Editing a minibinder against WalR

The target is the bacterial transcriptional regulatory protein WalR.

Target sequence: MTKKEIALLKLLIERRNEVVSREQILETVWGYDIYPSTRTVDNFILAFRKYFEVDPKIPQYFFSVRGVGYKFVCK

Starting binder: QKKKKKKKKKKETEEEERLEKKKKRKSLYENIRILFRIFQEFLSSSSNEEDKKEFEEVFKKMYRNAQRKIRRLAEEEEEEEEEEKKKKQ

This is the structural model for those sequences.
Amino acid sequence: MTKKEIALLKLLIERRNEVVSREQILETVWGYDIYPSTRTVDNFILAFRKYFEVDPKIPQYFFSVRGVGYKFVCK
Amino acid sequence: QKKKKKKKKKKETEEEERLEKKKKRKSLYENIRILFRIFQEFLSSSSNEEDKKEFEEVFKKMYRNAQRKIRRLAEEEEEEEEEEKKKKQ
């Protein structure tokens, strides 16, 4: 797991049960000046699901909120 | 010579696949340890008992699931090794 992946994972867990927009993720993890496309964020979430979900196709922890961002659900 | 080269190439490809599966299992184990360390950091810094309880419940579930995945990969490696031995007999 890369430094950026770890930073995103920490952000989602810190703001658990809250939707974090793709833009907020980019700004927080990469900073305001230089950041990749939102596709990089999407790929990180896919990796988290591959690592940590029982079935990556049916996430129980790493949810997408269509058009907004992602949420780590802690219930 | 052609048969030997083809057999050697096939054996090398199978070896590469086994090494890649071992790397995936090791990577999965490392990533799960990182997740659980992050959880422990939040547990130790949190003063909210309800928040701690939620983290502990999720931690237990994800930890148990992760151990099953690691065990499943190890069992697949053992089954492949046993099949390999039978083919050599």
């Amino acid at each position: 797991m890369t430094k950026k992946e770890i930073a995103l994972l920490k952000l989602l867990i810190e703001r658990r049960n809250e939707v974090v927009s793709r833009e907020q993720i980019l700004e927080t993890v990469w900073g305001y000046d230089i950041y990749p496309s939102t596709r990089t964020v999407d790929n990180f979430i896919l990796a988290f699901r591959k690592y940590f979900e029982v079935d990556p196709k049916i996430p129980q922890y790493f949810f997408s909120v269509r058009g907004v961002g992602y949420k780590f659900v802690c219930k | 010579q052609k048969k030997k080269k083809k057999k050697k190439k096939k054996k090398e490809t199978e070896e590469e696949e086994r090494l890649e599966k071992k790397k995936k299992r090791k990577s999965l184990y490392e990533n799960i340890r990182i997740l659980f360390r992050i959880f422990q950091e939040f547990l130790s810094s949190s003063s909210n008992e309800e928040d701690k309880k939620e983290f502990e419940e999720v931690f237990k579930k994800m930890y148990r699931n992760a151990q099953r995945k690691i065990r499943r990969l190890a069992e697949e490696e053992e089954e492949e090794e046993e099949e390999e031995k039978k083919k050599k007999q």

All structures and outcomes here come from computed predictions, not from measurements.

Round 1. What impact does Phe42→Glu/Asp51→Glu have on predicted binding strength?

Result: Essentially none, so the parent stays. In the binder's first helix, Glu42 keeps the phenylalanine's contacts with target Ile13 and Glu14 and adds a salt bridge to Arg16. It also brings a negative charge near Glu14, which may cancel the benefit. In the second helix, Glu51 pairs with target Arg16 just as the aspartate does.

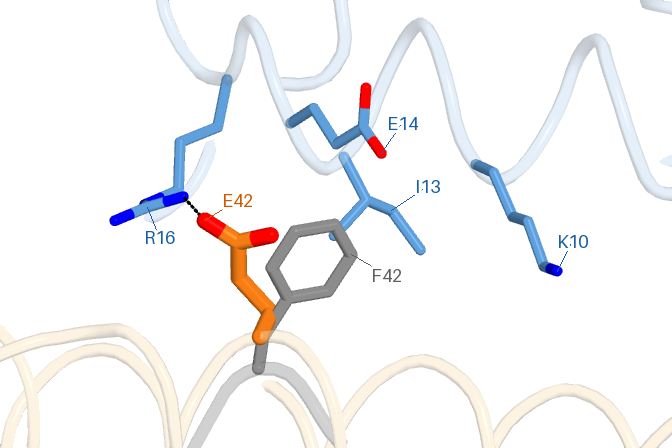
Phe42→Glu beside target Lys10, Ile13, Glu14 and Arg16, with the old side chain gray, the new one orange and target residues blue. Here and below, any dashes link polar atoms that lie close in one sampled model; some don't hold up in repeat predictions, and the text doesn't count them.

Round 2. Does modelled binding survive Glu54→Val/Met62→Phe intact?

Result: No, it weakens, and both edits are dropped. In the second helix, position 54 trades a faint touch on target Cys74 for packing against Arg16. Met62 lies against target Phe52, Tyr61 and Phe72, but its replacement misses Phe72. The binder shifts, and its Leu28 and Asn31 lose contact with target Tyr51 and Met1, respectively. A rigid ring may fit this aromatic cluster poorly, though neither edit is tested alone.

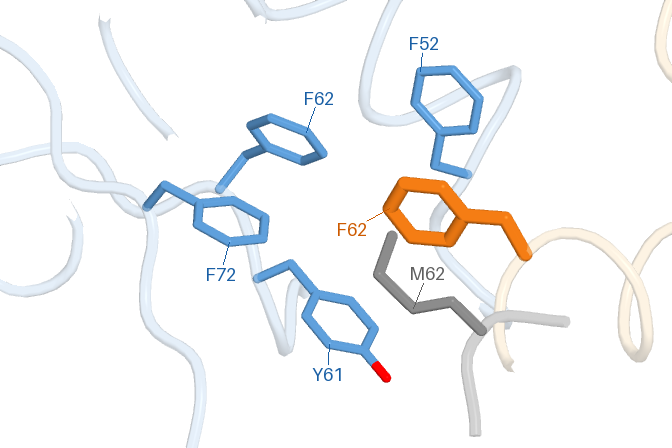
Met62→Phe with target Phe52, Tyr61, Phe62 and Phe72.

Round 3. With Ser27→Asp/Glu54→Ile swapped in, does the binder hold the target any differently?

Result: Yes, it is predicted to hold on better, and this becomes the parent. Position 27, in the first helix, has no steady target contact before or after. Ile54 packs against target Cys74 and Lys75, where the glutamate only grazes Cys74, and binder Met62 now also reaches target Phe62. Added nonpolar contact is a plausible cause, but the credit belongs to the pair.

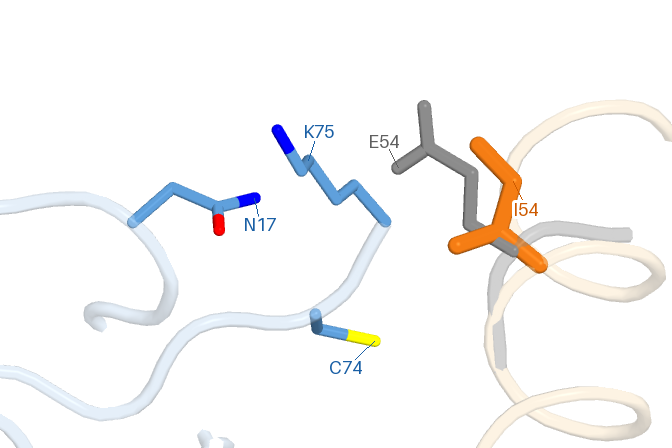
Glu54→Ile with target Asn17, Cys74 and Lys75.

Round 4. How does Leu35→Phe/Lys69→Glu affect binding strength?

Result: Predicted strength falls sharply, and the parent stays. There, first-helix Leu35 rests on target Phe52, and second-helix Lys69 hydrogen-bonds to the backbone of target Lys50 and Glu53. The variant cannot be placed reliably, so its contacts are unknown. A glutamate side chain cannot donate those hydrogen bonds, which could explain the loss, as could crowding by the new ring.

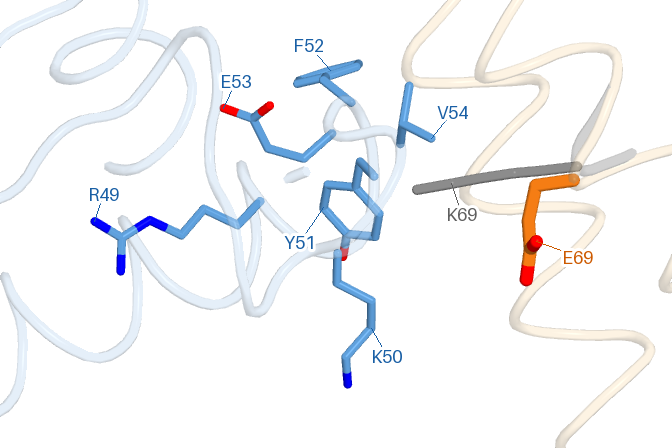
Lys69→Glu, overlaid on the parent's pose, with target residues Arg49 through Val54.

Round 5. Does binding come through Leu28→Ile intact?

Result: Yes, the prediction is about the same, and the parent is kept. Leu28, in the first helix, packs against target Tyr51, while isoleucine finds no steady partner. Binder Met62 also loses target Phe62. Neither contact appears essential.

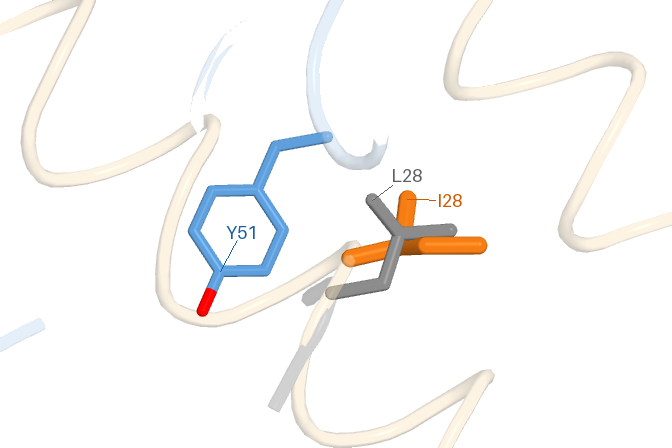
Leu28→Ile beside target Tyr51.

Round 6. Does the Asn31→Asp/Ala66→Leu variant grip the target any differently?

Result: Yes, its predicted hold is far weaker, and it is discarded. The parent's Asn31, in the first helix, hydrogen-bonds to the backbone of target Met1 and packs against Met1, Tyr51 and Phe52. Ala66, in the second helix, just brushes Tyr51. No dependable pose emerges for the variant. A charge beside the aromatic rings, extra bulk at 66, or both may be responsible.

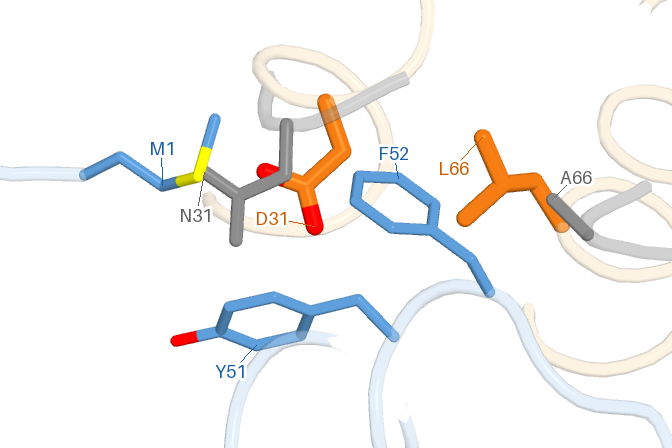
Asn31→Asp/Ala66→Leu, overlaid on the parent's pose, with target Met1, Tyr51 and Phe52.

Round 7. What does Lys24→Leu do to binding strength?

Result: Predicted strength increases, making this the new parent. Lys24, in the first helix, makes no lasting target contact, whereas leucine packs against target Lys50. This lone edit probably helps by laying a nonpolar group against the lysine's hydrocarbon stem and removing a positive charge from its neighborhood.

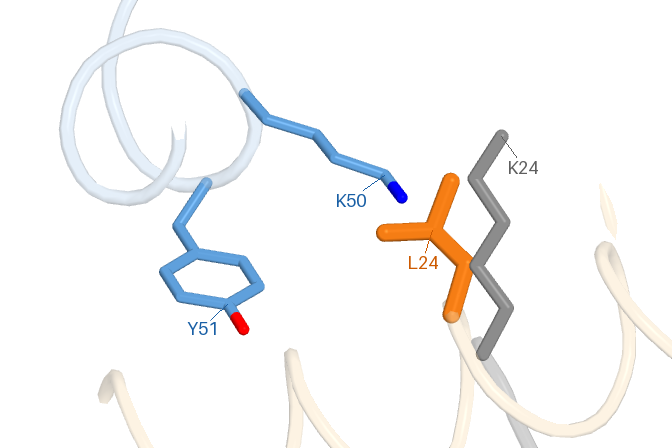
Lys24→Leu with target Lys50 and Tyr51.

Round 8. Does binding survive Phe42→Glu on its own?

Result: Yes, it is predicted to stay about level, and the parent is unchanged. Glu42 again keeps contact with target Ile13 and Glu14 and gains the Arg16 salt bridge, at the price of a like charge near Glu14. Binder Ile38 picks up target Ile13, while binder Phe39 loses Ile13 and Phe72. The gains and losses seem to balance.

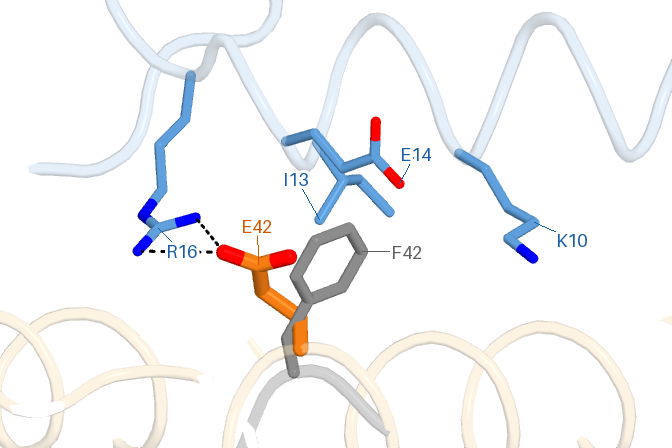
Phe42→Glu with target Lys10, Ile13, Glu14 and Arg16.

Round 9. If we swap in Leu35→Phe/Phe55→Tyr, does the hold change?

Result: Not really; the prediction is much as before, so the parent stays. Phe35 extends the leucine's contact with target Phe52 to Leu9 and Phe72. In the second helix, Tyr55 keeps the packing on target Arg16 and Cys74 and adds a hydrogen bond to Arg16. Other contacts disappear, including binder Leu24 with target Lys50, perhaps offsetting these gains. Since Phe35 is tolerated here, Lys69→Glu looks the likelier cause of the loss in round 4, although the backgrounds differ.

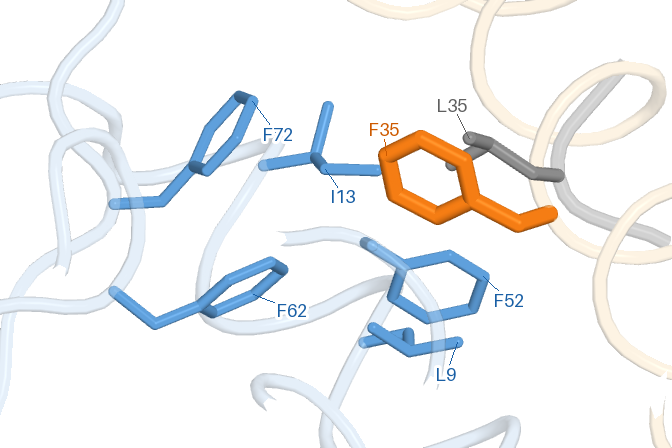
Leu35→Phe with target Leu9, Ile13, Phe52, Phe62 and Phe72.

Round 10. What is the impact of Lys8→Pro/Met62→Leu on binding strength?

Result: It rises in the prediction, and both edits carry forward. Position 8, early in the first helix, has no steady target contact either way. Leu62 keeps the methionine's packing on target Phe52, Tyr61 and Phe72 but gives up target Phe62. Binder Ala66 now meets target Phe52, and binder Lys69 gains Tyr51 while losing its hydrogen bond to Lys50. Compact leucine may seat the second helix better, though the proline could also contribute.

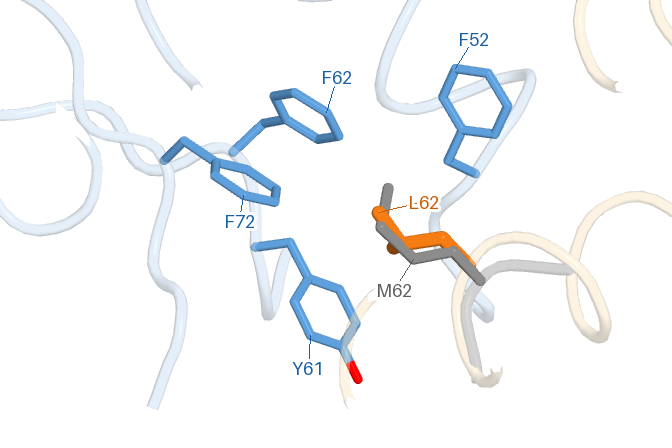
Met62→Leu with target Phe52, Tyr61, Phe62 and Phe72.

Round 11. Does binding remain intact after Asp27→Ala/Ala66→Thr?

Result: Yes, modelled binding hardly changes, and the parent stands. Asp27 by now packs against target Tyr51, which alanine only skims. Thr66 exchanges the alanine's packing on target Phe52 for a hydrogen bond to the Tyr51 backbone. A small polar side chain seems acceptable at 66, at least in this pairing.

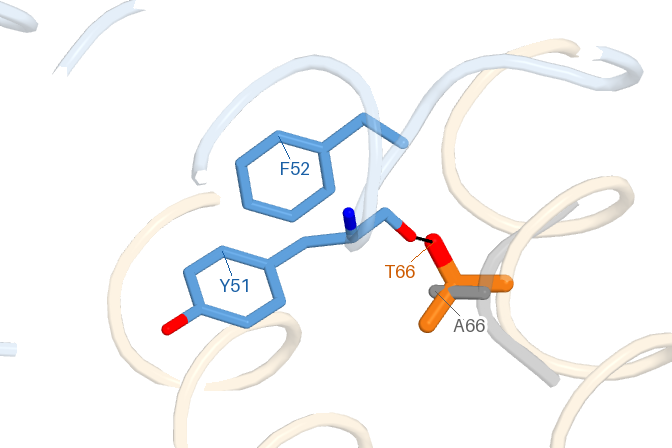
Ala66→Thr with target Tyr51 and Phe52.

Round 12. With Leu35→Tyr/Val58→Ile, does the binder hold on any differently?

Result: Yes, it loses much of its predicted hold, and neither edit is kept. In the parent, Leu35 contacts target Phe52, and second-helix Val58 sits against target Tyr61 and Cys74. The variant has no trustworthy pose. Phenylalanine at 35 is tolerated in round 9, so burying tyrosine's hydroxyl may be costly, or isoleucine may overfill the space at 58.

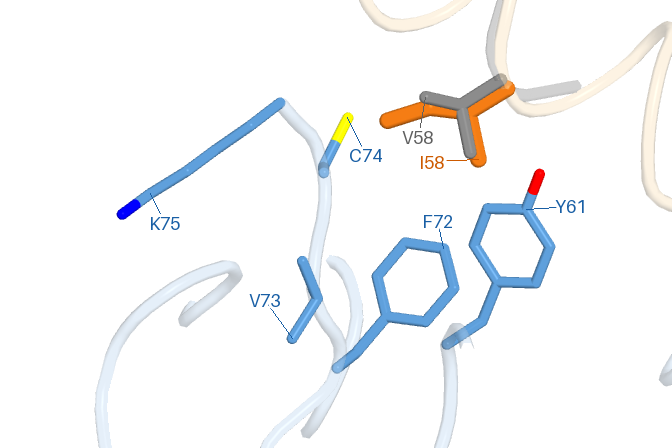
Val58→Ile, overlaid on the parent's pose, with target Tyr61, Phe72, Val73, Cys74 and Lys75.

Round 13. How does binding strength respond to Lys6→Asp/Asn31→Ala?

Result: It is predicted to increase, and the variant becomes the parent. Position 6, near the start of the first helix, stays without a steady partner. Ala31 gives up the asparagine's contacts with target Met1, keeps Tyr51 and adds Phe52. Binder Glu30 takes over hydrogen bonding to the Met1 backbone, and binder Lys69 regains its bond to target Lys50. A methyl group plausibly suits the two rings, but the edits are not separated.

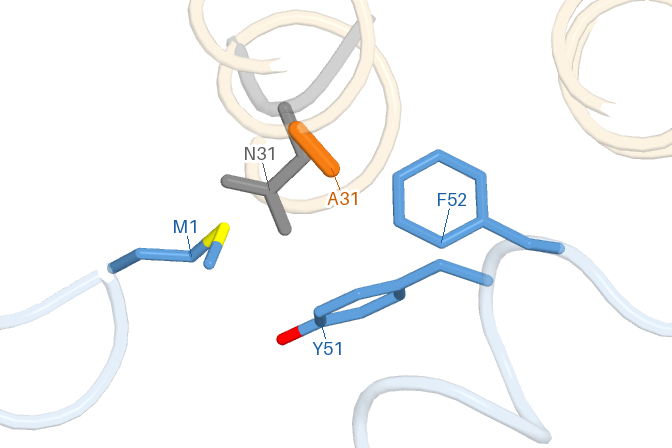
Asn31→Ala with target Met1, Tyr51 and Phe52.

Round 14. Does binding survive Ala31→Gly/Lys69→Asn intact?

Result: No, it is predicted to weaken greatly, so the parent stays. Gly31 loses the alanine's packing on target Tyr51 and Phe52, making only glancing contact with Met1 and Phe52. Asn69 hydrogen-bonds to the backbone of target Lys50 and Tyr51, but lacks the lysine's bond to Glu53 and its packing on Tyr51. Both edits shorten side chains at the same target patch, and glycine may also loosen the helix.

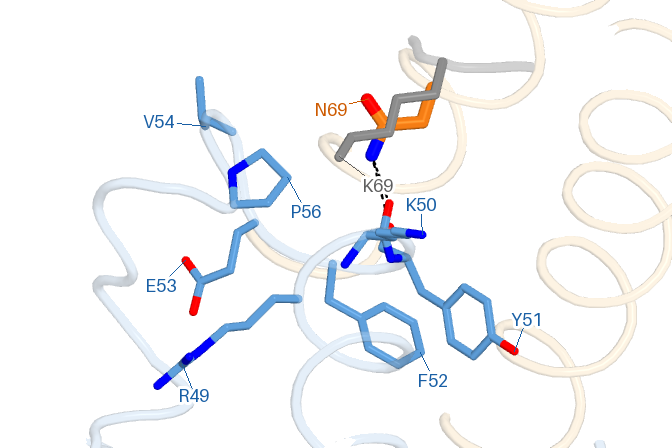
Lys69→Asn with target residues Arg49 through Val54, and Pro56.

Round 15. Does swapping in Phe42→Glu/Val58→Thr alter the binder's hold?

Result: Not appreciably in the model, and the parent is retained. Phe42 now packs against target Arg16; glutamate adds a salt bridge there but again approaches Glu14. Thr58 keeps the valine's contacts with target Tyr61 and Cys74, probably because the two have nearly the same shape.

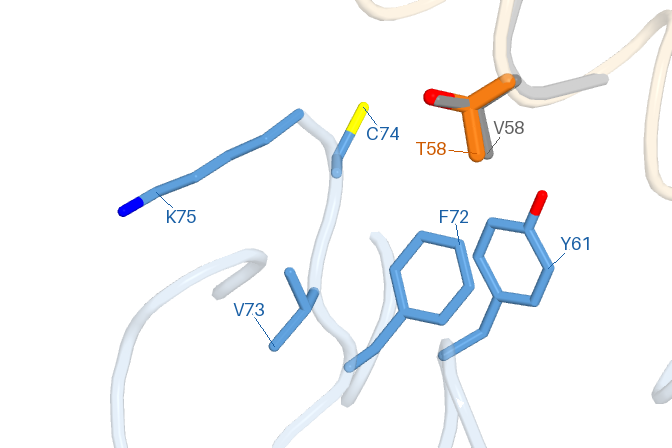
Val58→Thr with target Tyr61, Phe72, Val73, Cys74 and Lys75.

Round 16. What effect does Pro8→Gly/Lys69→Asn have on binding strength?

Result: Predicted strength decreases, and the edits are dropped. Neither residue at position 8 contacts the target steadily. Asn69 again bonds to the backbone of target Lys50 and Tyr51, losing the Glu53 bond and the Tyr51 packing. The repeat points to a cost for replacing Lys69, and the steeper fall in round 14 suggests that Gly31 adds its own, though neither is isolated.

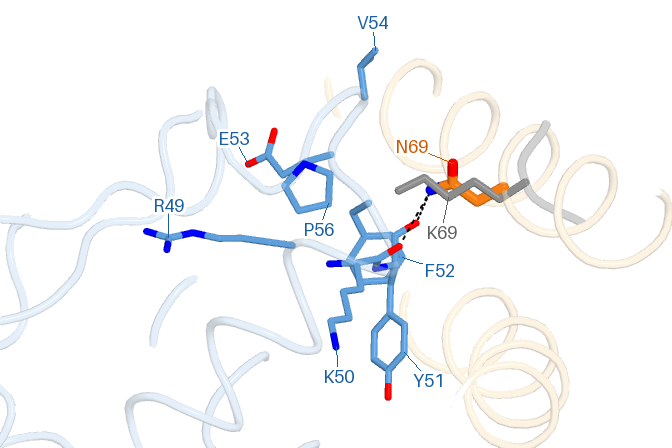
Lys69→Asn beside target residues Arg49 through Val54, and Pro56.

The best design is the one from round 13, predicted to bind far better than the start, with a confidently modelled interface. It carries Lys6→Asp/Lys8→Pro/Lys24→Leu/Ser27→Asp/Asn31→Ala/Glu54→Ile/Met62→Leu.

Final binder: QKKKKDKPKKKETEEEERLEKKKLRKDLYEAIRILFRIFQEFLSSSSNEEDKKIFEEVFKKLYRNAQRKIRRLAEEEEEEEEEEKKKKQ

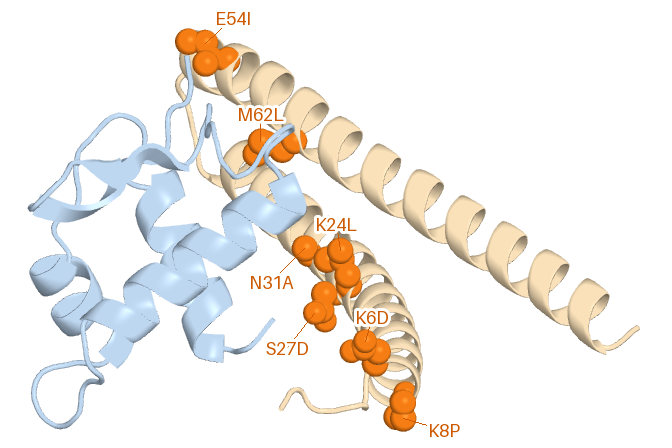
The whole final complex, with the target pale blue, the binder pale orange and side chains that differ from the start as orange spheres.

What does WalR want from a binder? The predictions favor two helices presenting well-fitted nonpolar side chains. On the first, Leu24 covers target Lys50 and Tyr51, small Ala31 meets Tyr51 and Phe52, Leu35 rests on Phe52, and Ile34 and Ile38 line target Met1, Ile6, Leu9, Lys10 and Ile13. On the second, Ile54, Phe55 and a valine-sized residue at 58 surround target Cys74, Leu62 fits against Phe52, Tyr61 and Phe72, and a small residue at 66 sits by Tyr51 and Phe52.

Among polar contacts, the predictions most favor a long hydrogen-bond donor, lysine, at 69, reaching the backbone of target Lys50 and Glu53. Binder Glu41 and Asp51 pair with target Lys10 and Arg16, but a further salt bridge from 42 brings no predicted gain. The substitutions to be wary of, each seen only within a losing pair, are glutamate or asparagine at 69, aspartate or glycine at 31, tyrosine at 35, isoleucine at 58, phenylalanine at 62 and leucine at 66.